# Side-chain substitutions in a minibinder for a DUF3574 protein

The target is a bacterial DUF3574 domain-containing protein.

Target sequence: MKEYDVFIPLYYNDGKPVEASKFQDLQSRLLEQFEGLTYFPQPNKGFWKFGDMSYQDEIVIYRVISQDPAGARDFLVKLKAWLREQFKQKEILIIEREIGVL

Starting binder: MKKKVVVFEFNGSDIAMTFQLNKSGYVYLMVMLTDKDDELAIFSGTFKPDKKEEVEKAKKQVIEFFKSYGYSSPELYKKVDKAFDEIIELAK

Co-folded model of the target and the binder:
């Protein structure tokens, strides 16, 4: 079983807020593919760095869990491309983790 | 997927409330607030629309979210109540 965290900026690179409709579309796409999701607002002015990507304050995390990692990876690769275009980002971070559910 | 979107302006801020009903009967609620300085805040929650206690808890959470940004009024609470009533009806 795999867990995925999708890191989404709240603002475009020029500082303008991302439109609510894009977050609505993102949530809809995740709910269509996955049975549920958890939203984690970025709490404050932290700095996050993952490989060649860096994130500062004002990001949110969408977490999904899948029992079908092959289907999930196929969907999330396509979602990543859509996110880069819609959120005008050069890169979008998605983290995959192996999990166990008791 | 059944969805309800409520958009309005309150006290100079843009508010968007999105309710999305999933296959398991849960409503996923997202409330986005963009203030007049273009500062963005998001609340997210879930509830079962046929469980009165969960509905009331979700309403309280939304009201507390608005209060944390200094927004408190009977007009705002009426809009919240109306939005919840609409998704509950849609979920039937």
């Amino acid at each position: 079983m795999k867990e995925y965290d999708v890191f989404i900026p709240l603002y475009y690179n020029d500082g303008k807020p991302v439109e609510a409709s894009k977050f609505q579309d993102l949530q809809s796409r995740l709910l269509e593919q996955f049975e549920g999701l958890t939203y984690f607002p970025q709490p404050n002015k932290g700095f996050w760095k993952f490989g060649d990507m860096s994130y500062q304050d004002e990001i949110v995390i969408y977490r999904v869990i899948s029992q079908d990692p092959a289907g999930a990876r196929d969907f999330l690769v396509k979602l990543k491309a859509w996110l880069r275009e819609q959120f005008k980002q050069k890169e979008i971070l998605i983290i995959e983790r192996e999990i166990g559910v008791l | 997927m059944k969805k309800k979107v409520v958009v309005f302006e309150f006290n100079g801020s843009d508010i968007a409330m999105t309710f999305q009903l999933n296959k398991s009967g849960y409503v996923y609620l997202m409330v986005m607030l963009t203030d007049k300085d273009d500062e963005l805040a998001i609340f997210s929650g879930t509830f079962k629309p046929d469980k009165k206690e969960e509905v009331e808890k979700a309403k309280k959470q939304v009201i507390e979210f608005f209060k944390s940004y200094g927004y408190s009024s009977p007009e705002l609470y009426k809009k919240v109540d109306k939005a919840f009533d609409e998704i509950i009806e849609l979920a039937k």

All structures and binding outcomes here are computed predictions, not experimental measurements.

## The binder's central strands

Problem: How does Tyr28 to Phe, in strand 3, alter recognition of the target?

Solution: Predicted recognition is about the same. Neither version, with or without the hydroxyl, settles into a reliable pose, so the starting binder remains the parent sequence.

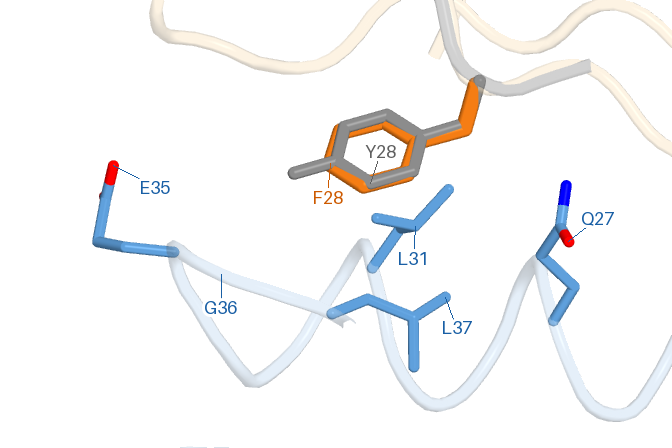
Tyr28 to Phe near target Leu31, Gly36 and Leu37, with the old side chain gray, the new one orange and target residues blue. Here and below, any dashes link polar atoms that lie close in one sampled model; the discussion ignores those that don't recur across predictions.

Problem: Do Ala16 to Phe (strand 2) and Met32 to Leu (strand 3) do anything to binding?

Solution: Yes, they weaken predicted binding and are dropped. With no dependable pose before or after, contacts cannot explain why.

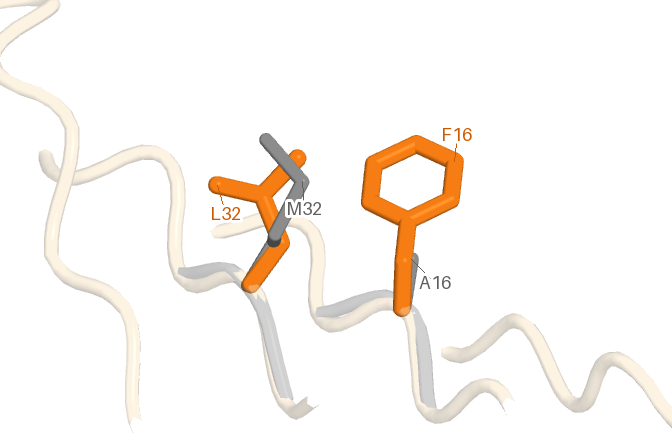
Ala16 to Phe and Met32 to Leu, with the old binder overlaid on the new pose and no target residue near enough to draw.

Problem: Could Gln20 to Phe, in strand 2, boost affinity?

Solution: Yes, it boosts predicted affinity. A defined pose emerges, with Phe20 against target Gln24, Gln27, Ser28 and Leu31. The ring probably covers this helix face better than a flexible, polar glutamine. This mutant becomes the parent sequence.

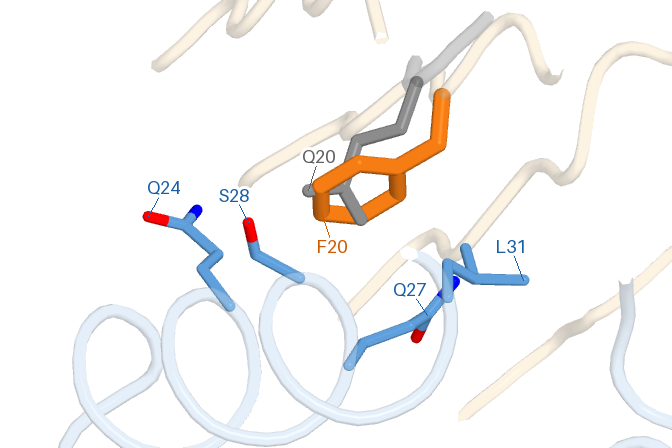
Gln20 to Phe beside target Gln24, Gln27, Ser28 and Leu31.

Problem: Is Met30 to Phe, in strand 3, harmful or helpful?

Solution: Very helpful, according to the prediction. Methionine touches target Phe23 and Gln27. Phenylalanine gives up Phe23, keeps Gln27 and reaches Leu37, Tyr39 and Tyr62, while binder Tyr28 loses contact with Leu37. A rigid ring seems to fill this largely hydrophobic hollow better, and Phe30 is carried forward.

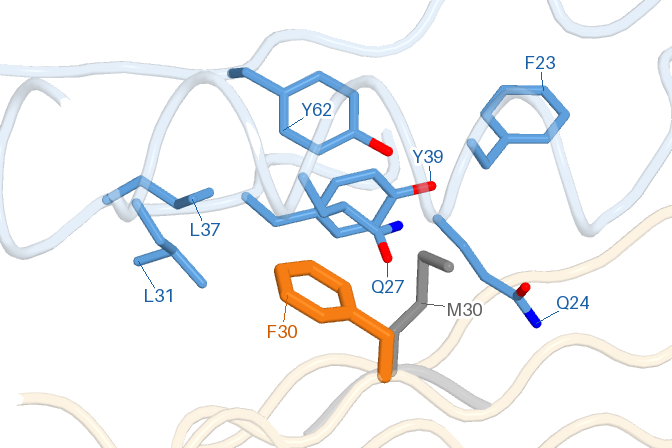
Met30 to Phe among target Phe23, Gln27, Leu37, Tyr39 and Tyr62.

## Along strands 3 and 4

Problem: What does Ile42 to Lys, in strand 4, do to the strength of the complex?

Solution: It greatly weakens the modelled complex. Isoleucine rests against target Phe23 and Tyr39, whereas the lysine mutant has no reliable pose. Burying a charge among these rings is probably costly, and Ile42 stays.

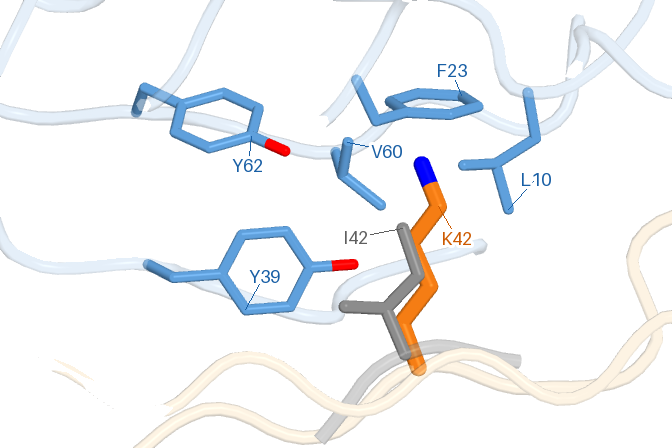
Ile42 to Lys, overlaid on the earlier pose, near target Leu10, Phe23, Tyr39, Val60 and Tyr62.

Problem: What would you expect from Tyr28 to Phe together with Phe30 to Tyr?

Solution: Expect much weaker binding. Position 28 keeps target Leu31 and Gly36 and adds Leu37, while position 30 keeps Gln27, Leu37 and Tyr39 but loses Tyr62. The new hydroxyl may fit poorly in the hollow. However, Phe28 alone was tried only without a reliable pose, so either substitution could be responsible. Neither is kept.

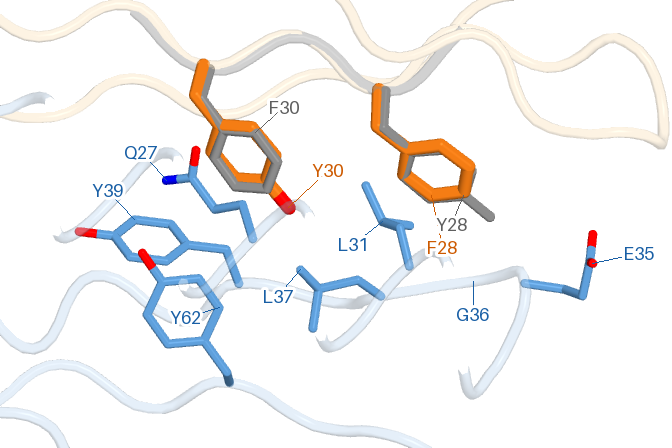
Tyr28 to Phe and Phe30 to Tyr beside target Gln27, Leu31, Leu37, Tyr39 and Tyr62.

Problem: How does Gly45 to Ser, in strand 4, affect recognition?

Solution: Predicted recognition hardly changes. Neither residue makes lasting contact with the target, which probably explains the indifference. The parent sequence keeps Gly45.

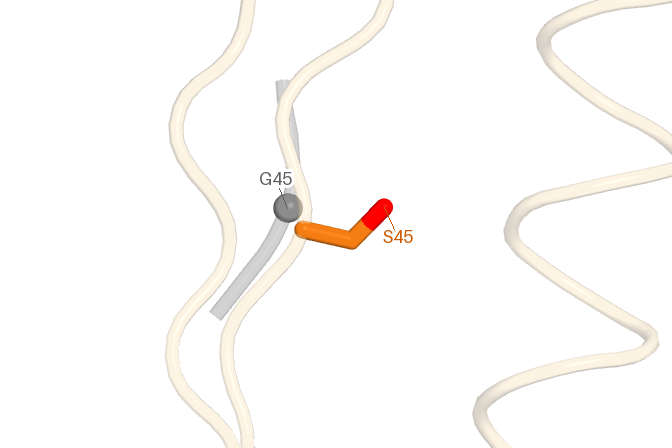
Gly45 to Ser, with no target residue near enough to draw.

Problem: Does Thr46 to Leu, next along the strand, do anything to binding?

Solution: Not really, it is predicted to be neutral. Neither side chain engages the target. Binder Glu39 comes near the like-charged target Glu58, with no evident net cost. Thr46 stays.

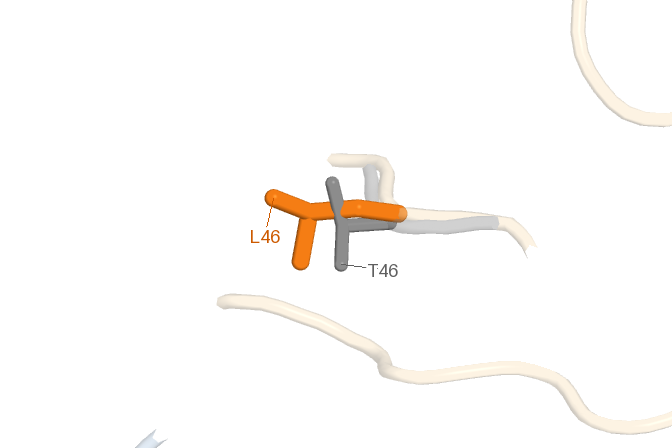
Thr46 to Leu, with no target residue in drawing range.

Problem: Could Asp38 to Gly, in strand 4, raise affinity?

Solution: No, it lowers predicted affinity. Aspartate lies against target Pro17, which glycine only grazes, and binder Tyr28 regaining target Leu37 does not compensate. Lost packing or a looser backbone could be the cause. Asp38 is retained.

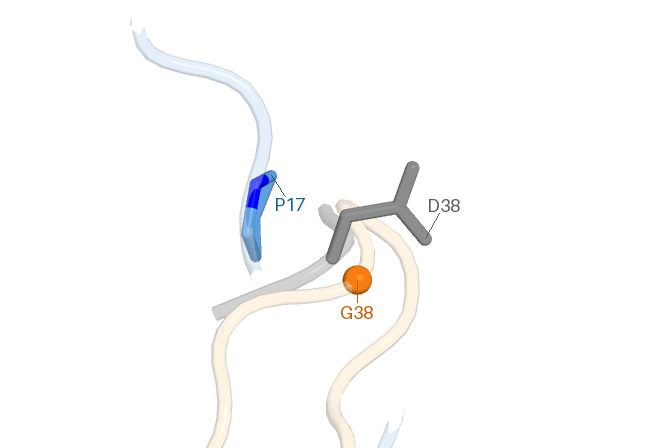
Asp38 to Gly near target Pro17, with the old binder overlaid on the new pose.

Problem: Is Met32 to Phe harmful or helpful?

Solution: Harmful, the prediction suggests. Both residues touch target Ala20 and Phe23. Binder Tyr28 gains target Leu37, but binder Thr34 and Leu40 both lose target Pro17. Methionine's flexible, unbranched chain may fit here without displacing its neighbours, and it stays.

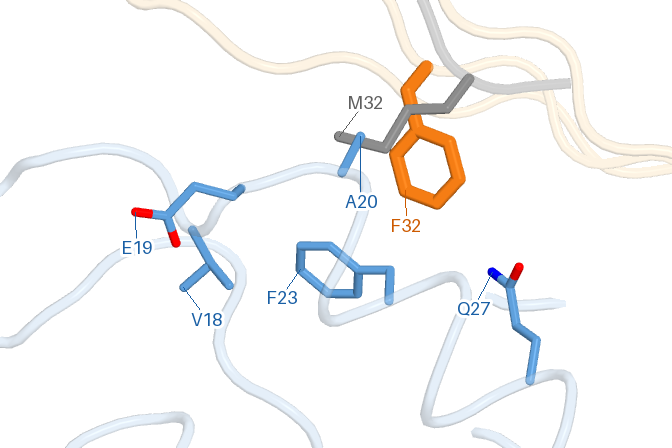
Met32 to Phe near target Val18, Ala20, Phe23 and Gln27.

## The N-terminus and the periphery

Problem: What do Val5 to Tyr (strand 1) and Thr18 to Ser (strand 2) do to the strength of the complex?

Solution: They strengthen the predicted complex. Tyr5 lies against target Gln24, which valine scarcely reaches. Ser18 keeps threonine's hydrogen bond to Gln24 but not its packing, and binder Lys3 gains a hydrogen bond to target Ser28. The ring may take over the packing as serine makes room, though their contributions cannot be separated. Both enter the parent sequence.

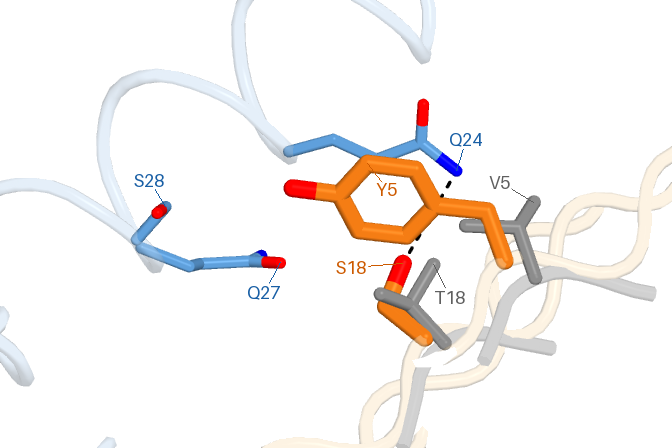
Val5 to Tyr and Thr18 to Ser near target Gln24, Gln27 and Ser28.

Problem: What would you expect from Ser13 to Lys (strand 2) with Thr34 to Phe (strand 3)?

Solution: Expect a large drop in binding. Position 13 stays clear of the target, and position 34 still meets target Pro17. Elsewhere, binder Asp38 loses Pro17 and binder Leu40 loses target Tyr11. Binder Met32 gains target Gln24, while binder Leu40 and Ile42 gain target Phe23. The bulky ring may shift the binder against the target's loop, but the lysine cannot be ruled out. Both are dropped.

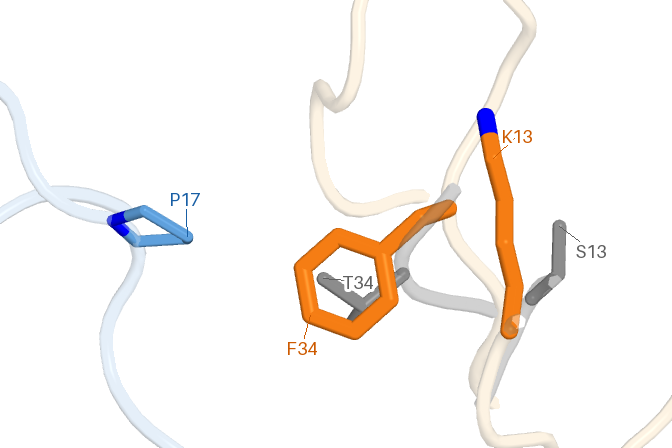
Ser13 to Lys and Thr34 to Phe, with target Pro17 drawn and the old binder overlaid on the new pose.

Problem: How does Met1 to Ser, in the N-terminal loop, alter recognition?

Solution: Predicted recognition worsens sharply. Methionine lies across target Ser28, Leu31 and Glu32, and with serine the pose becomes uncertain. A short polar side chain probably cannot cover this end of the helix. Met1 stays.

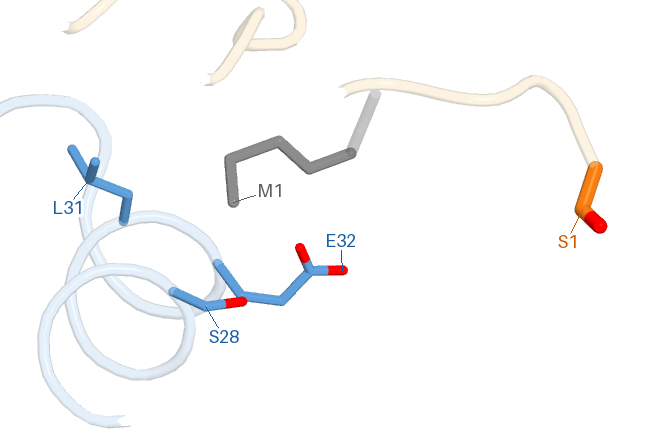
Met1 to Ser, overlaid on the earlier pose, beside target Ser28, Leu31 and Glu32.

Problem: Does Thr46 to Leu do anything to binding now that Tyr5 and Ser18 are present?

Solution: Not really, the prediction is again neutral. The position still has no persistent partner on the target, and the parent sequence is unchanged.

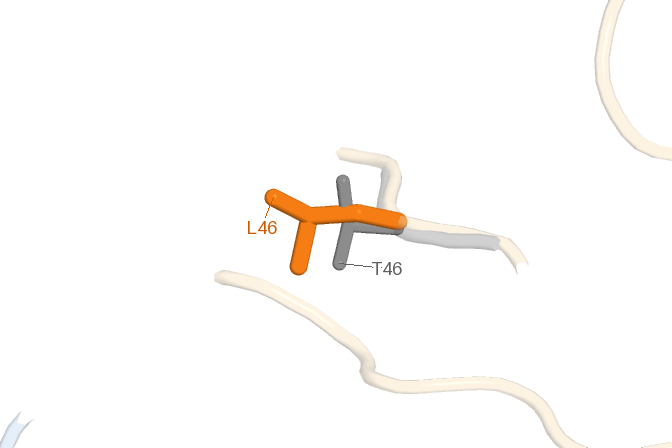
Thr46 to Leu, with no target residue close enough to show.

## Opposite the target's loops and strands

Problem: Could Phe30 to Val with Leu40 to Gln (strand 4) boost affinity?

Solution: No, predicted affinity falls steeply. Valine keeps target Gln27 but loses Leu37, Tyr39 and Tyr62. Gln40 preserves the contacts with target Tyr11 and Pro17 and the main-chain hydrogen bond to Tyr11. It loses target Leu10 but adds a hydrogen bond to the backbone of Val18. That bond probably cannot repay the hydrophobic packing lost at both sites, though each site's share is unknown. Neither substitution is kept.

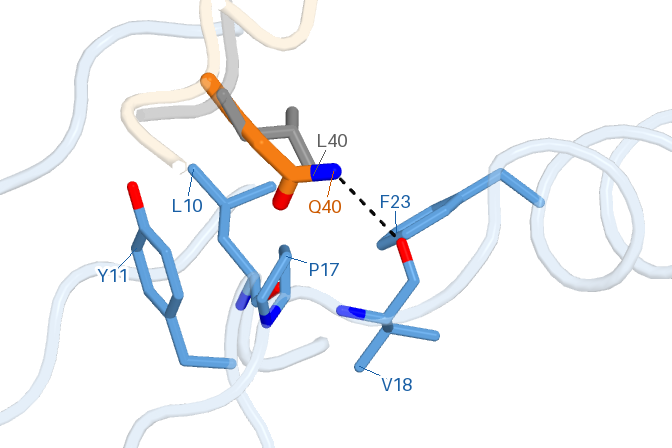
Leu40 to Gln among target Leu10, Tyr11, Pro17, Val18 and Phe23.

Problem: Is Ile42 to Pro harmful or helpful?

Solution: Helpful, by the prediction. In this parent sequence isoleucine touches only target Tyr39, and proline adds Leu10, Pro41, Pro43 and Val60. Binder Tyr28 gains a hydrogen bond to the backbone of target Leu37, while binder Met32 and Thr34 lose target Ala20 and Pro17, respectively. Proline often disrupts strands, but here its compact, uncharged ring seems to nest in a nonpolar pocket that does not suit lysine. Pro42 is carried forward.

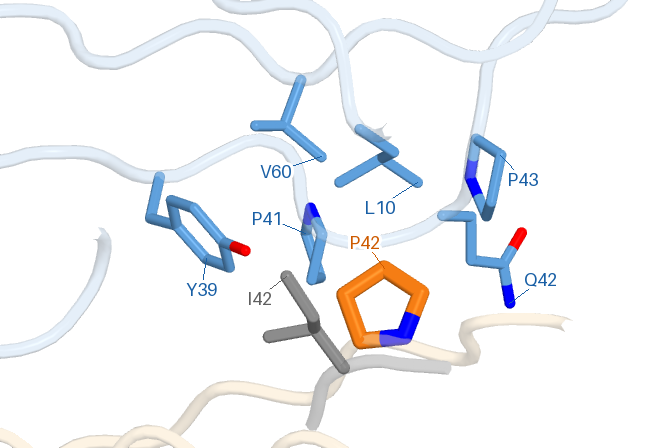
Ile42 to Pro among target Leu10, Tyr39, Pro41, Pro43 and Val60.

Problem: What does Tyr28 to Trp do to the strength of the complex?

Solution: It weakens the modelled complex severely. Tryptophan keeps target Leu31, Leu37 and the hydrogen bond to the Leu37 backbone. It even adds Gly36, and binder Met32 regains target Ala20. These contacts do not explain the loss. Tyr28 stays.

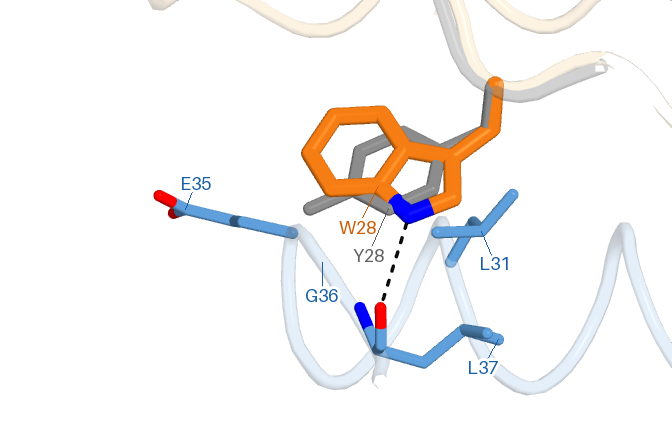
Tyr28 to Trp beside target Leu31, Glu35, Gly36 and Leu37.

## What this target wants

The best design carries Tyr5, Ser18, Phe20, Phe30 and Pro42. It has a confidently modelled interface and is predicted to bind far better than the starting binder.

Final binder: MKKKYVVFEFNGSDIAMSFFLNKSGYVYLFVMLTDKDDELAPFSGTFKPDKKEEVEKAKKQVIEFFKSYGYSSPELYKKVDKAFDEIIELAK

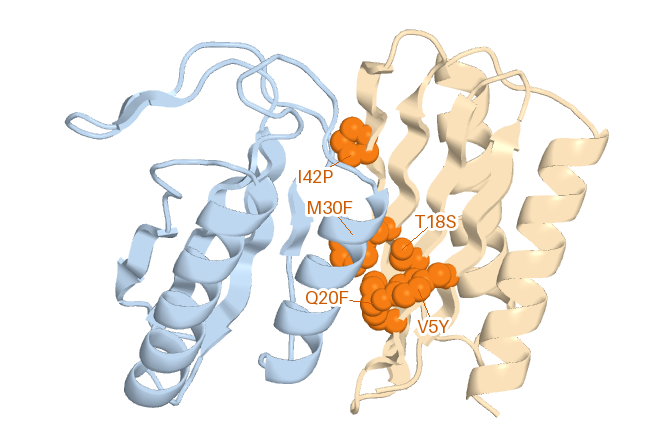
The final complex, with the target pale blue, the binder pale orange and side chains that differ from the start as orange spheres.

Along the target's helix, the predictions favor a phenylalanine at binder position 20 and a long nonpolar methionine at position 1, both covering Ser28 and Leu31. Binder Tyr5 and Ser18 are favored as a pair around target Gln24, with binder Lys3 hydrogen bonding to target Ser28.

Around target Leu37 and Tyr39, they favor phenylalanine at binder position 30, tyrosine at 28 and a compact proline at 42. Flexible binder Met32 suits target Phe23, while binder Asp38 and nonpolar Leu40 cover the target's loop from Leu10 to Pro17. Binder Asn22 adds a hydrogen bond to the backbone of target Glu35, and binder Ser44 touches target Tyr39, though neither is varied.

The predictions disfavor lysine at binder position 42, serine at 1, glycine at 38 and extra bulk at 28 or 32. Mutants that replace Phe30 or enlarge Thr34 also fare badly, though only in combination with another substitution. The changes tried at positions 45 and 46, away from the target, make little predicted difference.